Substitutions in a minibinder against Swi5/Sae3

The target is the DNA repair protein Swi5/Sae3 from Trichocomaceae.

Target sequence: MNHHTDRKWVYIQSSLRASISKLESQIAETESQLAETRAKLKSPNDASKTVQNHIRLLHSYNEIRDIGQGLLGLIADARGVRHIDVQREFGVSADD

Starting binder sequence: MTFEEFEETKEKIIKKAMRAVEASGGSSLMISEYKSLKHMLKMLGIYFKTADEGIRGGEEMVAKGEVNPLSLNLIATGKLLKKKQAEKLEMDQ

Predicted structure:
């Protein structure tokens, strides 16, 4: 990878770390609420499986999001437009 | 994997999550988790299209003789993203 690509990978890694921290907080809150709800639910195994699938998908999503954000930047570079212009075109919000 | 195959997998995951919401009696926790999951799957679809555009754009540049770090990285990163999506979603089957 050249200098341009290396800077994008550093940016992607930093973005990924921030996204993981945000999602880990959401997971912790969701797990706390799930524990309270499970005490009230009739079918706790179905709820547990859904949370486990969500956590697994969050880990997969974080890697894909990191790569995808870097790629949006490369597309913006190729088109000579701002990163936000490409984000808007693809329907990516600032929080995604 | 194709975009259609991704969409089929997405719909299976969403349907399973909706069943969990129904089984909970519509608890606010399960509804919130369902909405988060749908948003995440929507974003995965967007990144699938991003990968397609990166590959298309990079290959177009190469065809014009623009073989440089940008065009090659567009192609490589787009292919990596498609590979990662296929790996992650197929492992859930």
């Amino acid at each position: 990878m050249n200098h341009h690509t290396d800077r994008k990978w550093v940016y992607i890694q930093s973005s990924l770390r921030a996204s993981i921290s945000k999602l880990e907080s959401q997971i912790a809150e969701t797990e706390s609420q799930l524990a309270e709800t499970r005490a009230k639910l009739k079918s706790p195994n179905d709820a547990s499986k859904t949370v486990q699938n969500h956590i697994r998908l969050l880990h997969s999503y974080n890697e894909i999001r990191d790569i995808g954000q870097g790629l949006l930047g490369l597309i913006a570079d190729a088109r000579g437009v701002r990163h936000i212009d490409v984000q808007r075109e693809f329907g990516v919000s600032a929080d995604d | 994997m194709t975009f259609e195959e991704f969409e089929e997998t997405k719909e299976k995951i969403i349907k399973k999550a909706m069943r969990a919401v129904e089984a909970s009696g519509g608890s606010s926790l399960m509804i919130s988790e369902y909405k988060s999951l749908k948003h995440m799957l929507k974003m995965l679809g967007i990144y699938f299209k991003t990968a397609d555009e990166g590959i298309r754009g990079g290959e177009e540049m190469v065809a014009k003789g623009e073989v440089n770090p940008l065009s090659l990285n567009l192609i490589a990163t787009g292919k990596l993203l498609k590979k990662k999506q296929a790996e992650k979603l197929e492992m859930d089957q």

All structures and binding effects described here are computed, not measured.

1. The first step combines L44I in binder helix 2 with L74F in helix 3. In the starting design, the initial baseline, L44 lies against target Y61 and I64, and binder L74 against target L74 and I75. The pair is predicted to make the binder bind far worse and is dropped. The variant cannot be placed on the target with confidence. Earlier branching at position 44 or a bulky ring at 74 may spoil the fit, but their effects cannot be separated.

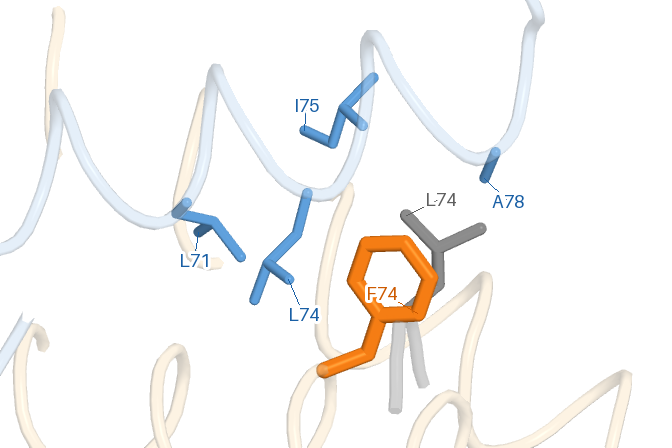
Binder L74F, with the old side chain in gray, the new one in orange, and target L71, L74, I75 and A78 in blue. Dashes in these pictures mark polar contacts in a single prediction; a bond that most other predictions lack is treated as absent in the text.

2. T50V and G57I both fall in binder helix 2. T50 sits among target L71, L72 and F90, while G57 has no consistent partner. The predicted outcome is a gain of affinity, and both substitutions enter the baseline. The pose shifts: V50 keeps the same neighbors, I57 reaches target I75, and binder Y47 gains a hydrogen bond to the backbone of target D96. Replacing a hydroxyl with a methyl in nonpolar surroundings and covering target I75 could each help, although neither is tested alone.

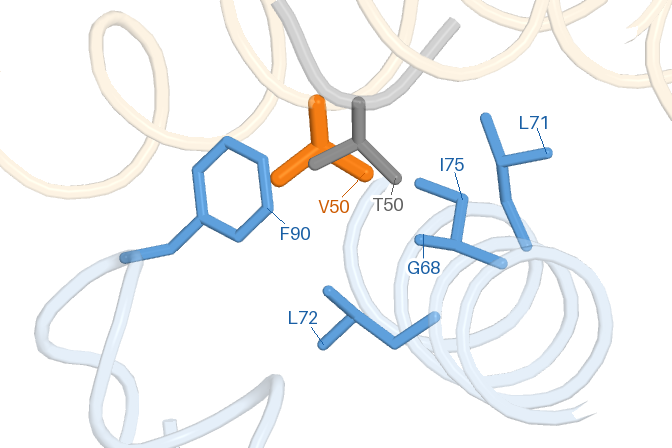
Binder T50V with target G68, L71, L72, I75 and F90.

3. D92A removes an acidic side chain near the end of binder helix 3 that rests against target R56. In silico it looks like a wash, and the baseline is unchanged. A92 only grazes target N53 and L57, and binder Y47 loses its bond to the backbone of target D96. The aspartate probably contributes little.

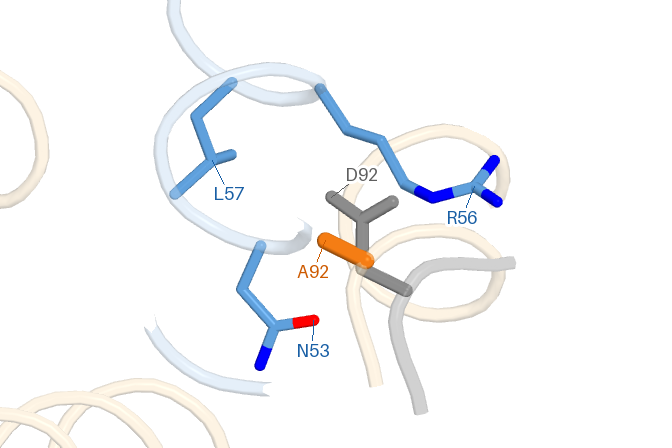
Binder D92A with target N53, R56 and L57, the old binder superimposed on the new pose.

4. L74E replaces the binder leucine in helix 3 that contacts target L74 and I75. With it, modelled binding comes out far weaker than for the baseline, so leucine stays. The binder adopts a different pose, in which E74 makes no lasting contact. The likely cause is the cost of burying a carboxylate against nonpolar side chains.

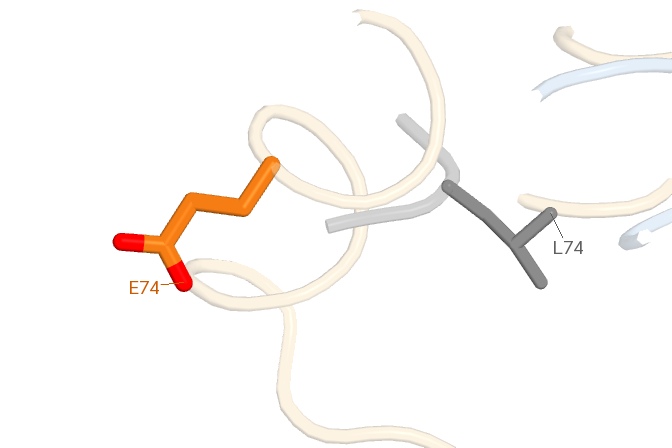
Binder L74E, the old binder superimposed on the new pose, with no target residue near enough to draw.

5. G54M adds a long side chain to binder helix 2, where glycine lightly contacts target L71 and I75. It makes the binder bind far worse in the prediction and is discarded. No reliable pose emerges, so the explanation is tentative: glycine may allow a close approach between helices that methionine obstructs.

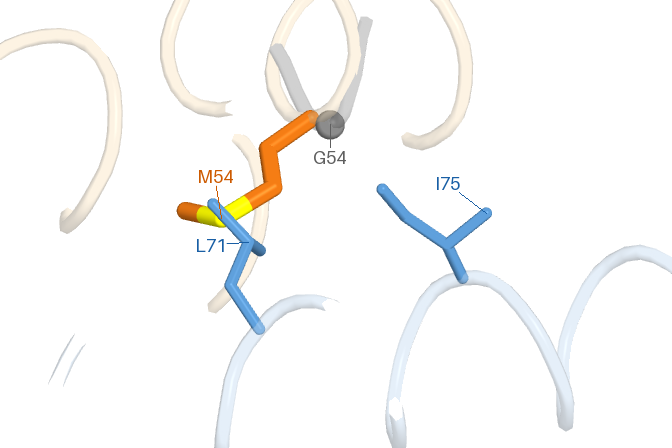
Binder G54M with target L71 and I75, the variant superimposed on the earlier design's pose.

6. Q85I changes a residue of binder helix 3 that leans on target I64. The predicted outcome is a gain of affinity, and the variant becomes the baseline. I85 keeps that partner. Binder L81 now meets target G68, binder K84 meets target I64, and binder K88 hydrogen-bonds to target S60. Binder H39, Y47 and N73 lose contacts with target D96, I64 and L74, respectively. An aliphatic side chain probably suits target I64 better than a polar amide does.

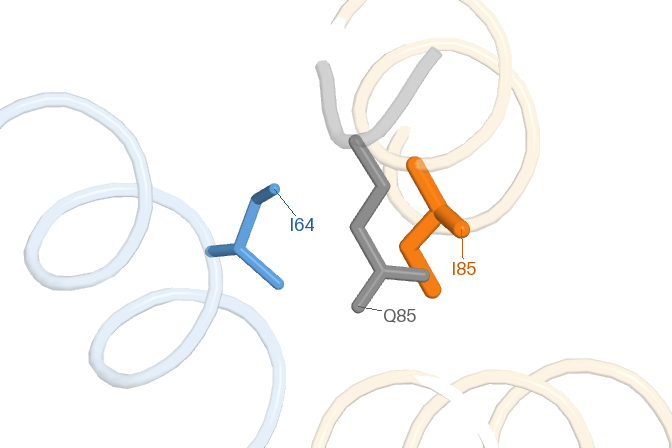
Binder Q85I with target I64.

7. S36T adds a methyl group to a serine in binder helix 2 that just reaches target H54. Checked in silico, it looks like neither an upgrade nor a downgrade, and serine is retained. T36 has no consistent target contact, suggesting that the methyl finds nothing useful to cover.

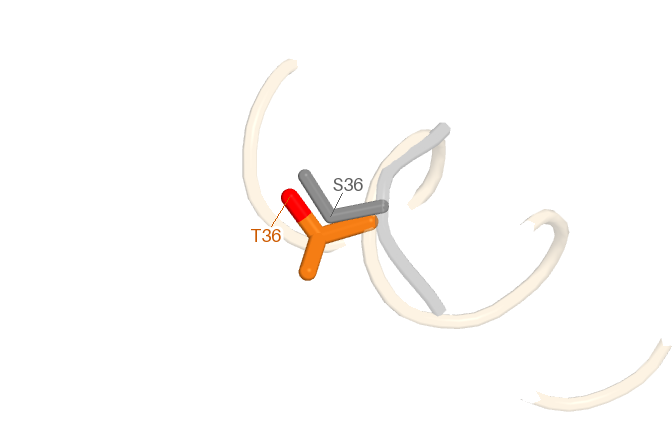
Binder S36T, the old binder superimposed on the new pose, with no target residue within drawing range.

8. K88F replaces a lysine in binder helix 3 that lies along target L57, Y61 and I64 and hydrogen-bonds to target S60 and the L57 backbone. With it, computed binding comes out stronger than for the baseline, and it is carried forward. F88 gives up the hydrogen bonds but fits against the same target residues. Elsewhere, binder L29 and M40 gain contacts with target V51 and L58, respectively, and binder S36 hydrogen-bonds to target H54. The ring plausibly fills this largely nonpolar patch without the penalty of burying a charge.

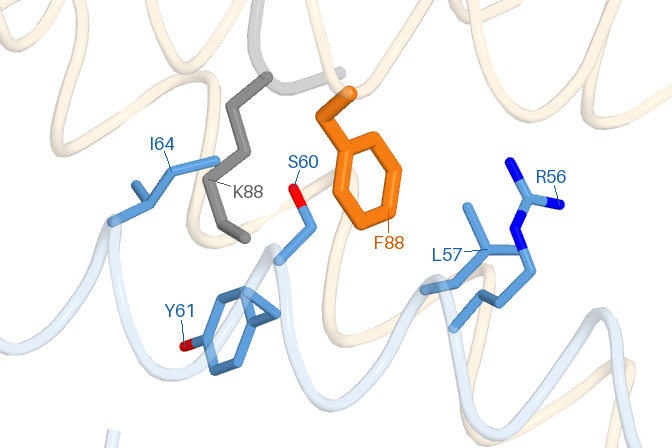
Binder K88F with target R56, L57, S60, Y61 and I64.

9. I85F puts a ring in place of the binder isoleucine facing target I64. It is predicted to make the binder bind worse, and isoleucine stays. F85 still contacts target I64, and binder N73 regains target L74, but binder L29 and L81 part from target V51 and G68, respectively. The larger side chain may disturb how the helices sit, so shape seems to matter here as well as hydrophobicity.

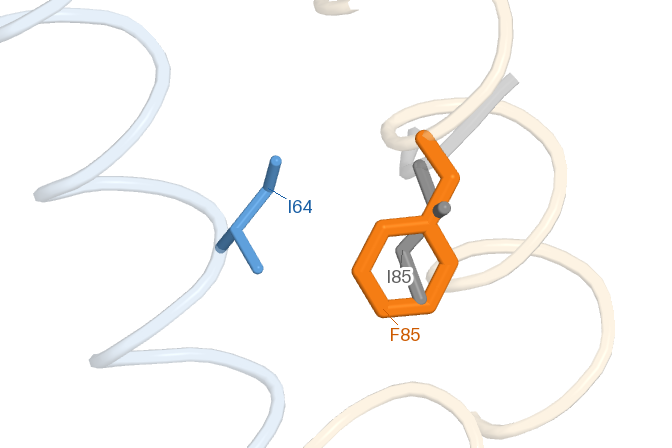
Binder I85F with target I64.

10. G78T replaces a glycine in binder helix 3 that skims target L71. The predicted outcome is essentially no change in affinity, and the baseline stands. T78 also only skims that leucine. Binder N73 and T77 pick up target L74, while binder Y47 loses target I64. There appears to be room for a small side chain but little to gain from it.

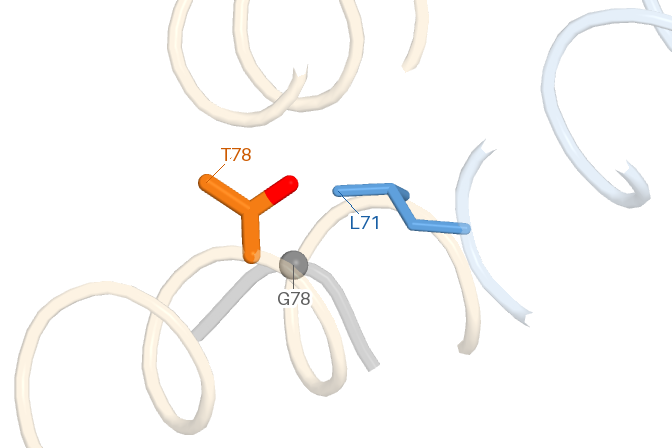
Binder G78T with target L71.

11. M43Y alters a residue of binder helix 2 that contacts target Y61, V92 and D96. In silico the result looks like a wash, so methionine remains. Y43 keeps those partners and hydrogen-bonds to target S93 and D95. Binder H39 and Y47 add hydrogen bonds to the target's tail and binder K49 settles against target F90, although Y47 leaves target V92. Such bonds to a probably exposed terminus may do little more than replace bonds to water.

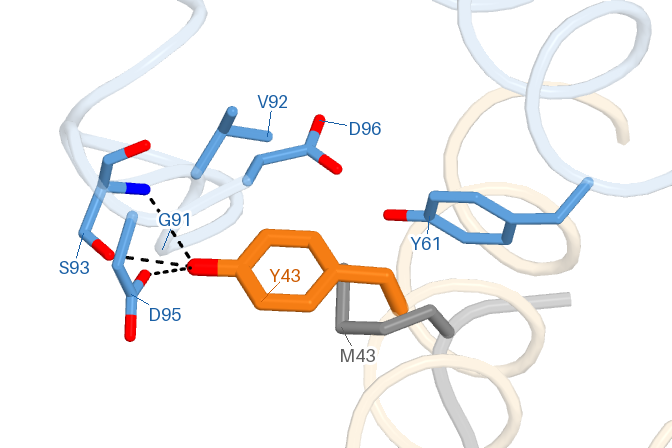
Binder M43Y with target Y61, G91, V92, S93, D95 and D96.

12. K49Y in binder helix 2 is paired with G78Y in helix 3. The old residues make only glancing contact with target F90 and L71, respectively. With both tyrosines, predicted binding comes out far weaker than for the baseline, and neither is kept. Each ring engages its neighbor more fully and binder M91 reaches target L57, but the pose shifts. Binder Y47, V50 and E53 separate from target V92, L71 and I75, respectively. The added bulk may wedge helix 2 out of place, though neither substitution can be singled out.

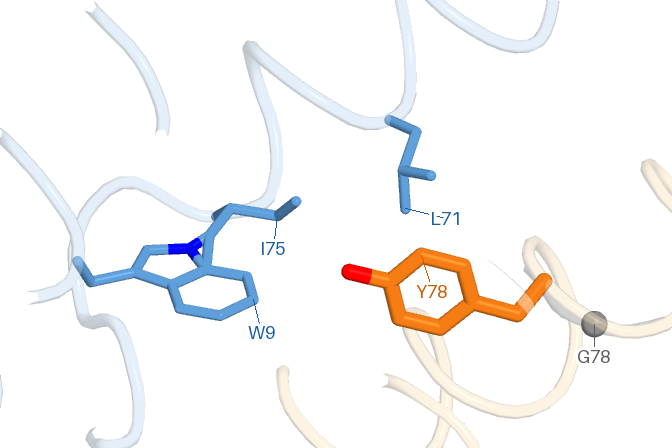
Binder G78Y with target W9, L71 and I75.

13. E33L replaces a glutamate early in binder helix 2 that rests on target T50 and H54. The variant is expected to bind much as before and is not adopted. L33 retains only target H54, and binder Y47 loses its hydrogen bond to target Q69. This peripheral site seems to have little preference between an acidic and an aliphatic side chain.

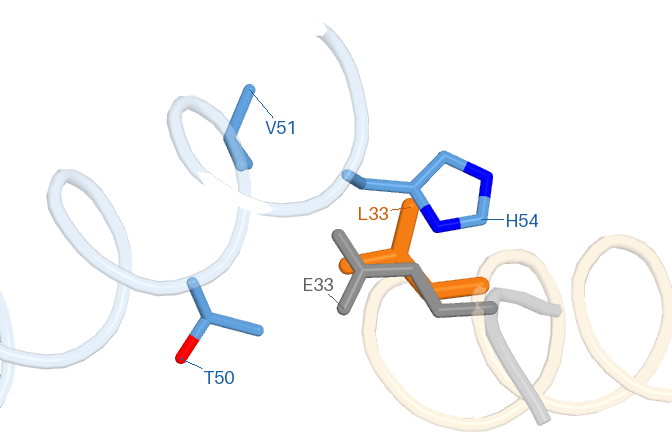
Binder E33L with target T50, V51 and H54.

14. This step combines M43K with I85F. Binder M43 contacts target Y61, V92 and D96, and binder I85 contacts target I64. The predicted outcome is a loss of affinity, leaving the baseline in place. K43 keeps target Y61 and D96 but not V92, and F85 stays on target I64. Binder K49, N73 and M91 gain contacts, while binder L81 again loses target G68. I85F alone is unfavorable in step 9 and could account for the result, so the effect of M43K is unresolved.

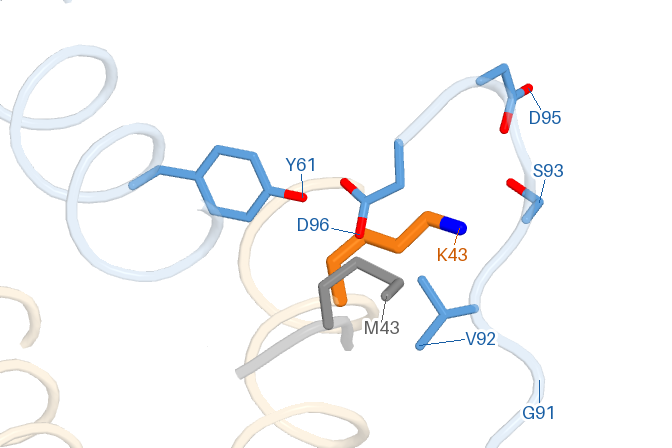
Binder M43K with target Y61, G91, V92, S93, D95 and D96.

15. G78A adds a single methyl where the binder glycine brushes target L71. Checked in silico, it looks neutral, and glycine stays. A78 makes fuller contact with that leucine and binder N73 reaches target L74, but binder Y47 loses target I64 and its hydrogen bond to target Q69. As with threonine, small gains and losses may cancel.

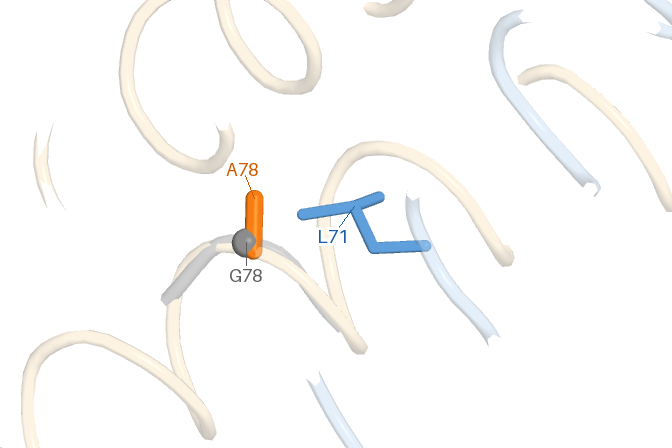
Binder G78A with target L71.

16. L74I moves the branch point of the binder side chain facing target L74 and I75. With it, modelled binding comes out about equal to the baseline, which is retained. I74 holds both partners, although binder E53 loses target I75. Taken with step 4, this suggests that the site needs a nonpolar side chain of about this size and accepts either isomer.

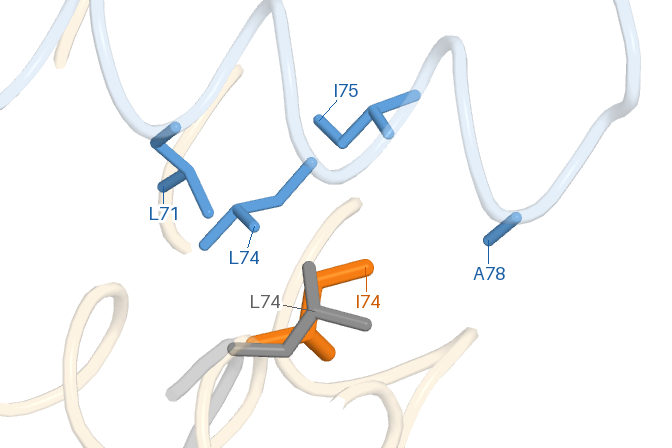
Binder L74I with target L71, L74, I75 and A78.

17. K49R exchanges one basic residue for another in binder helix 2, where lysine has marginal contact with target F90. It makes no appreciable difference to predicted binding and is not carried forward. R49 is equally marginal, which probably explains the indifference.

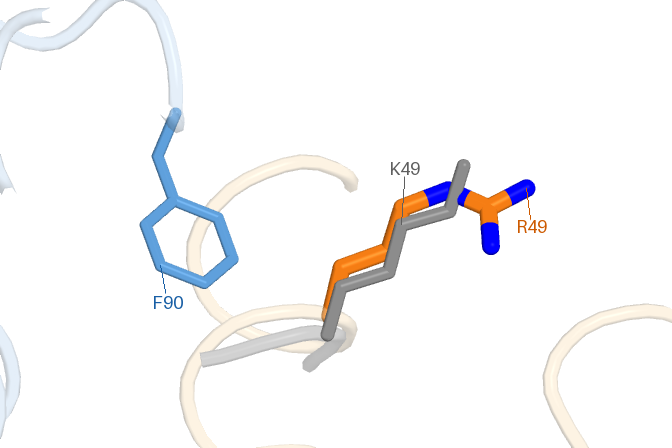
Binder K49R with target F90.

The highest-ranked variant is the baseline from step 8, which carries T50V, G57I, Q85I and K88F. It is predicted to bind far better than the starting design, and its interface is modelled with confidence.

Final binder sequence: MTFEEFEETKEKIIKKAMRAVEASGGSSLMISEYKSLKHMLKMLGIYFKVADEGIRIGEEMVAKGEVNPLSLNLIATGKLLKKKIAEFLEMDQ

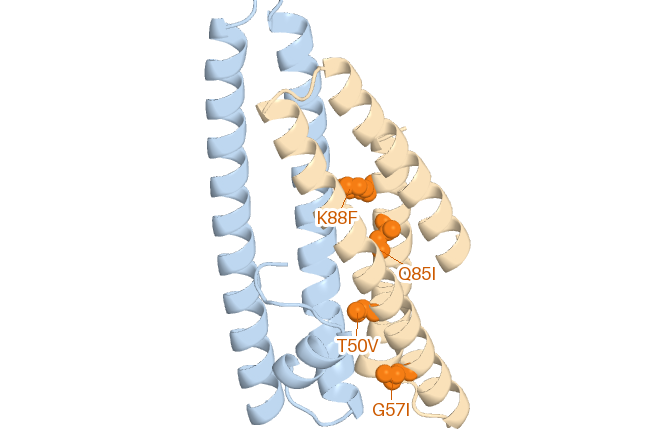
The final complex, with the target in pale blue, the binder in pale orange, and the side chains that differ from the start as orange spheres.

The predictions favor a binder whose helices 2 and 3 cover the target's nonpolar stretch from L57 to I75 with closely fitted hydrophobic side chains. On helix 3, that means phenylalanine at 88 against target L57, Y61 and I64, isoleucine at 85 against target I64, and leucine or isoleucine at 74 against target L74 and I75. On helix 2, valine at 50 and isoleucine at 57 are favored as a pair, covering target L71, L72, I75 and F90. Binder M40, L44, Y47, L70 and L81 also carry the modelled interface, as do salt bridges from binder E53 to target R79 and from binder K84 to target E63, although none of these is varied alone.

The single substitutions tried at binder positions 33, 36, 43, 49, 78 and 92 bring no predicted benefit, even where they add hydrogen bonds. The predictions disfavor a negative charge at binder position 74, methionine in place of G54, and phenylalanine at 85, along with the combinations of L44I with L74F and K49Y with G78Y.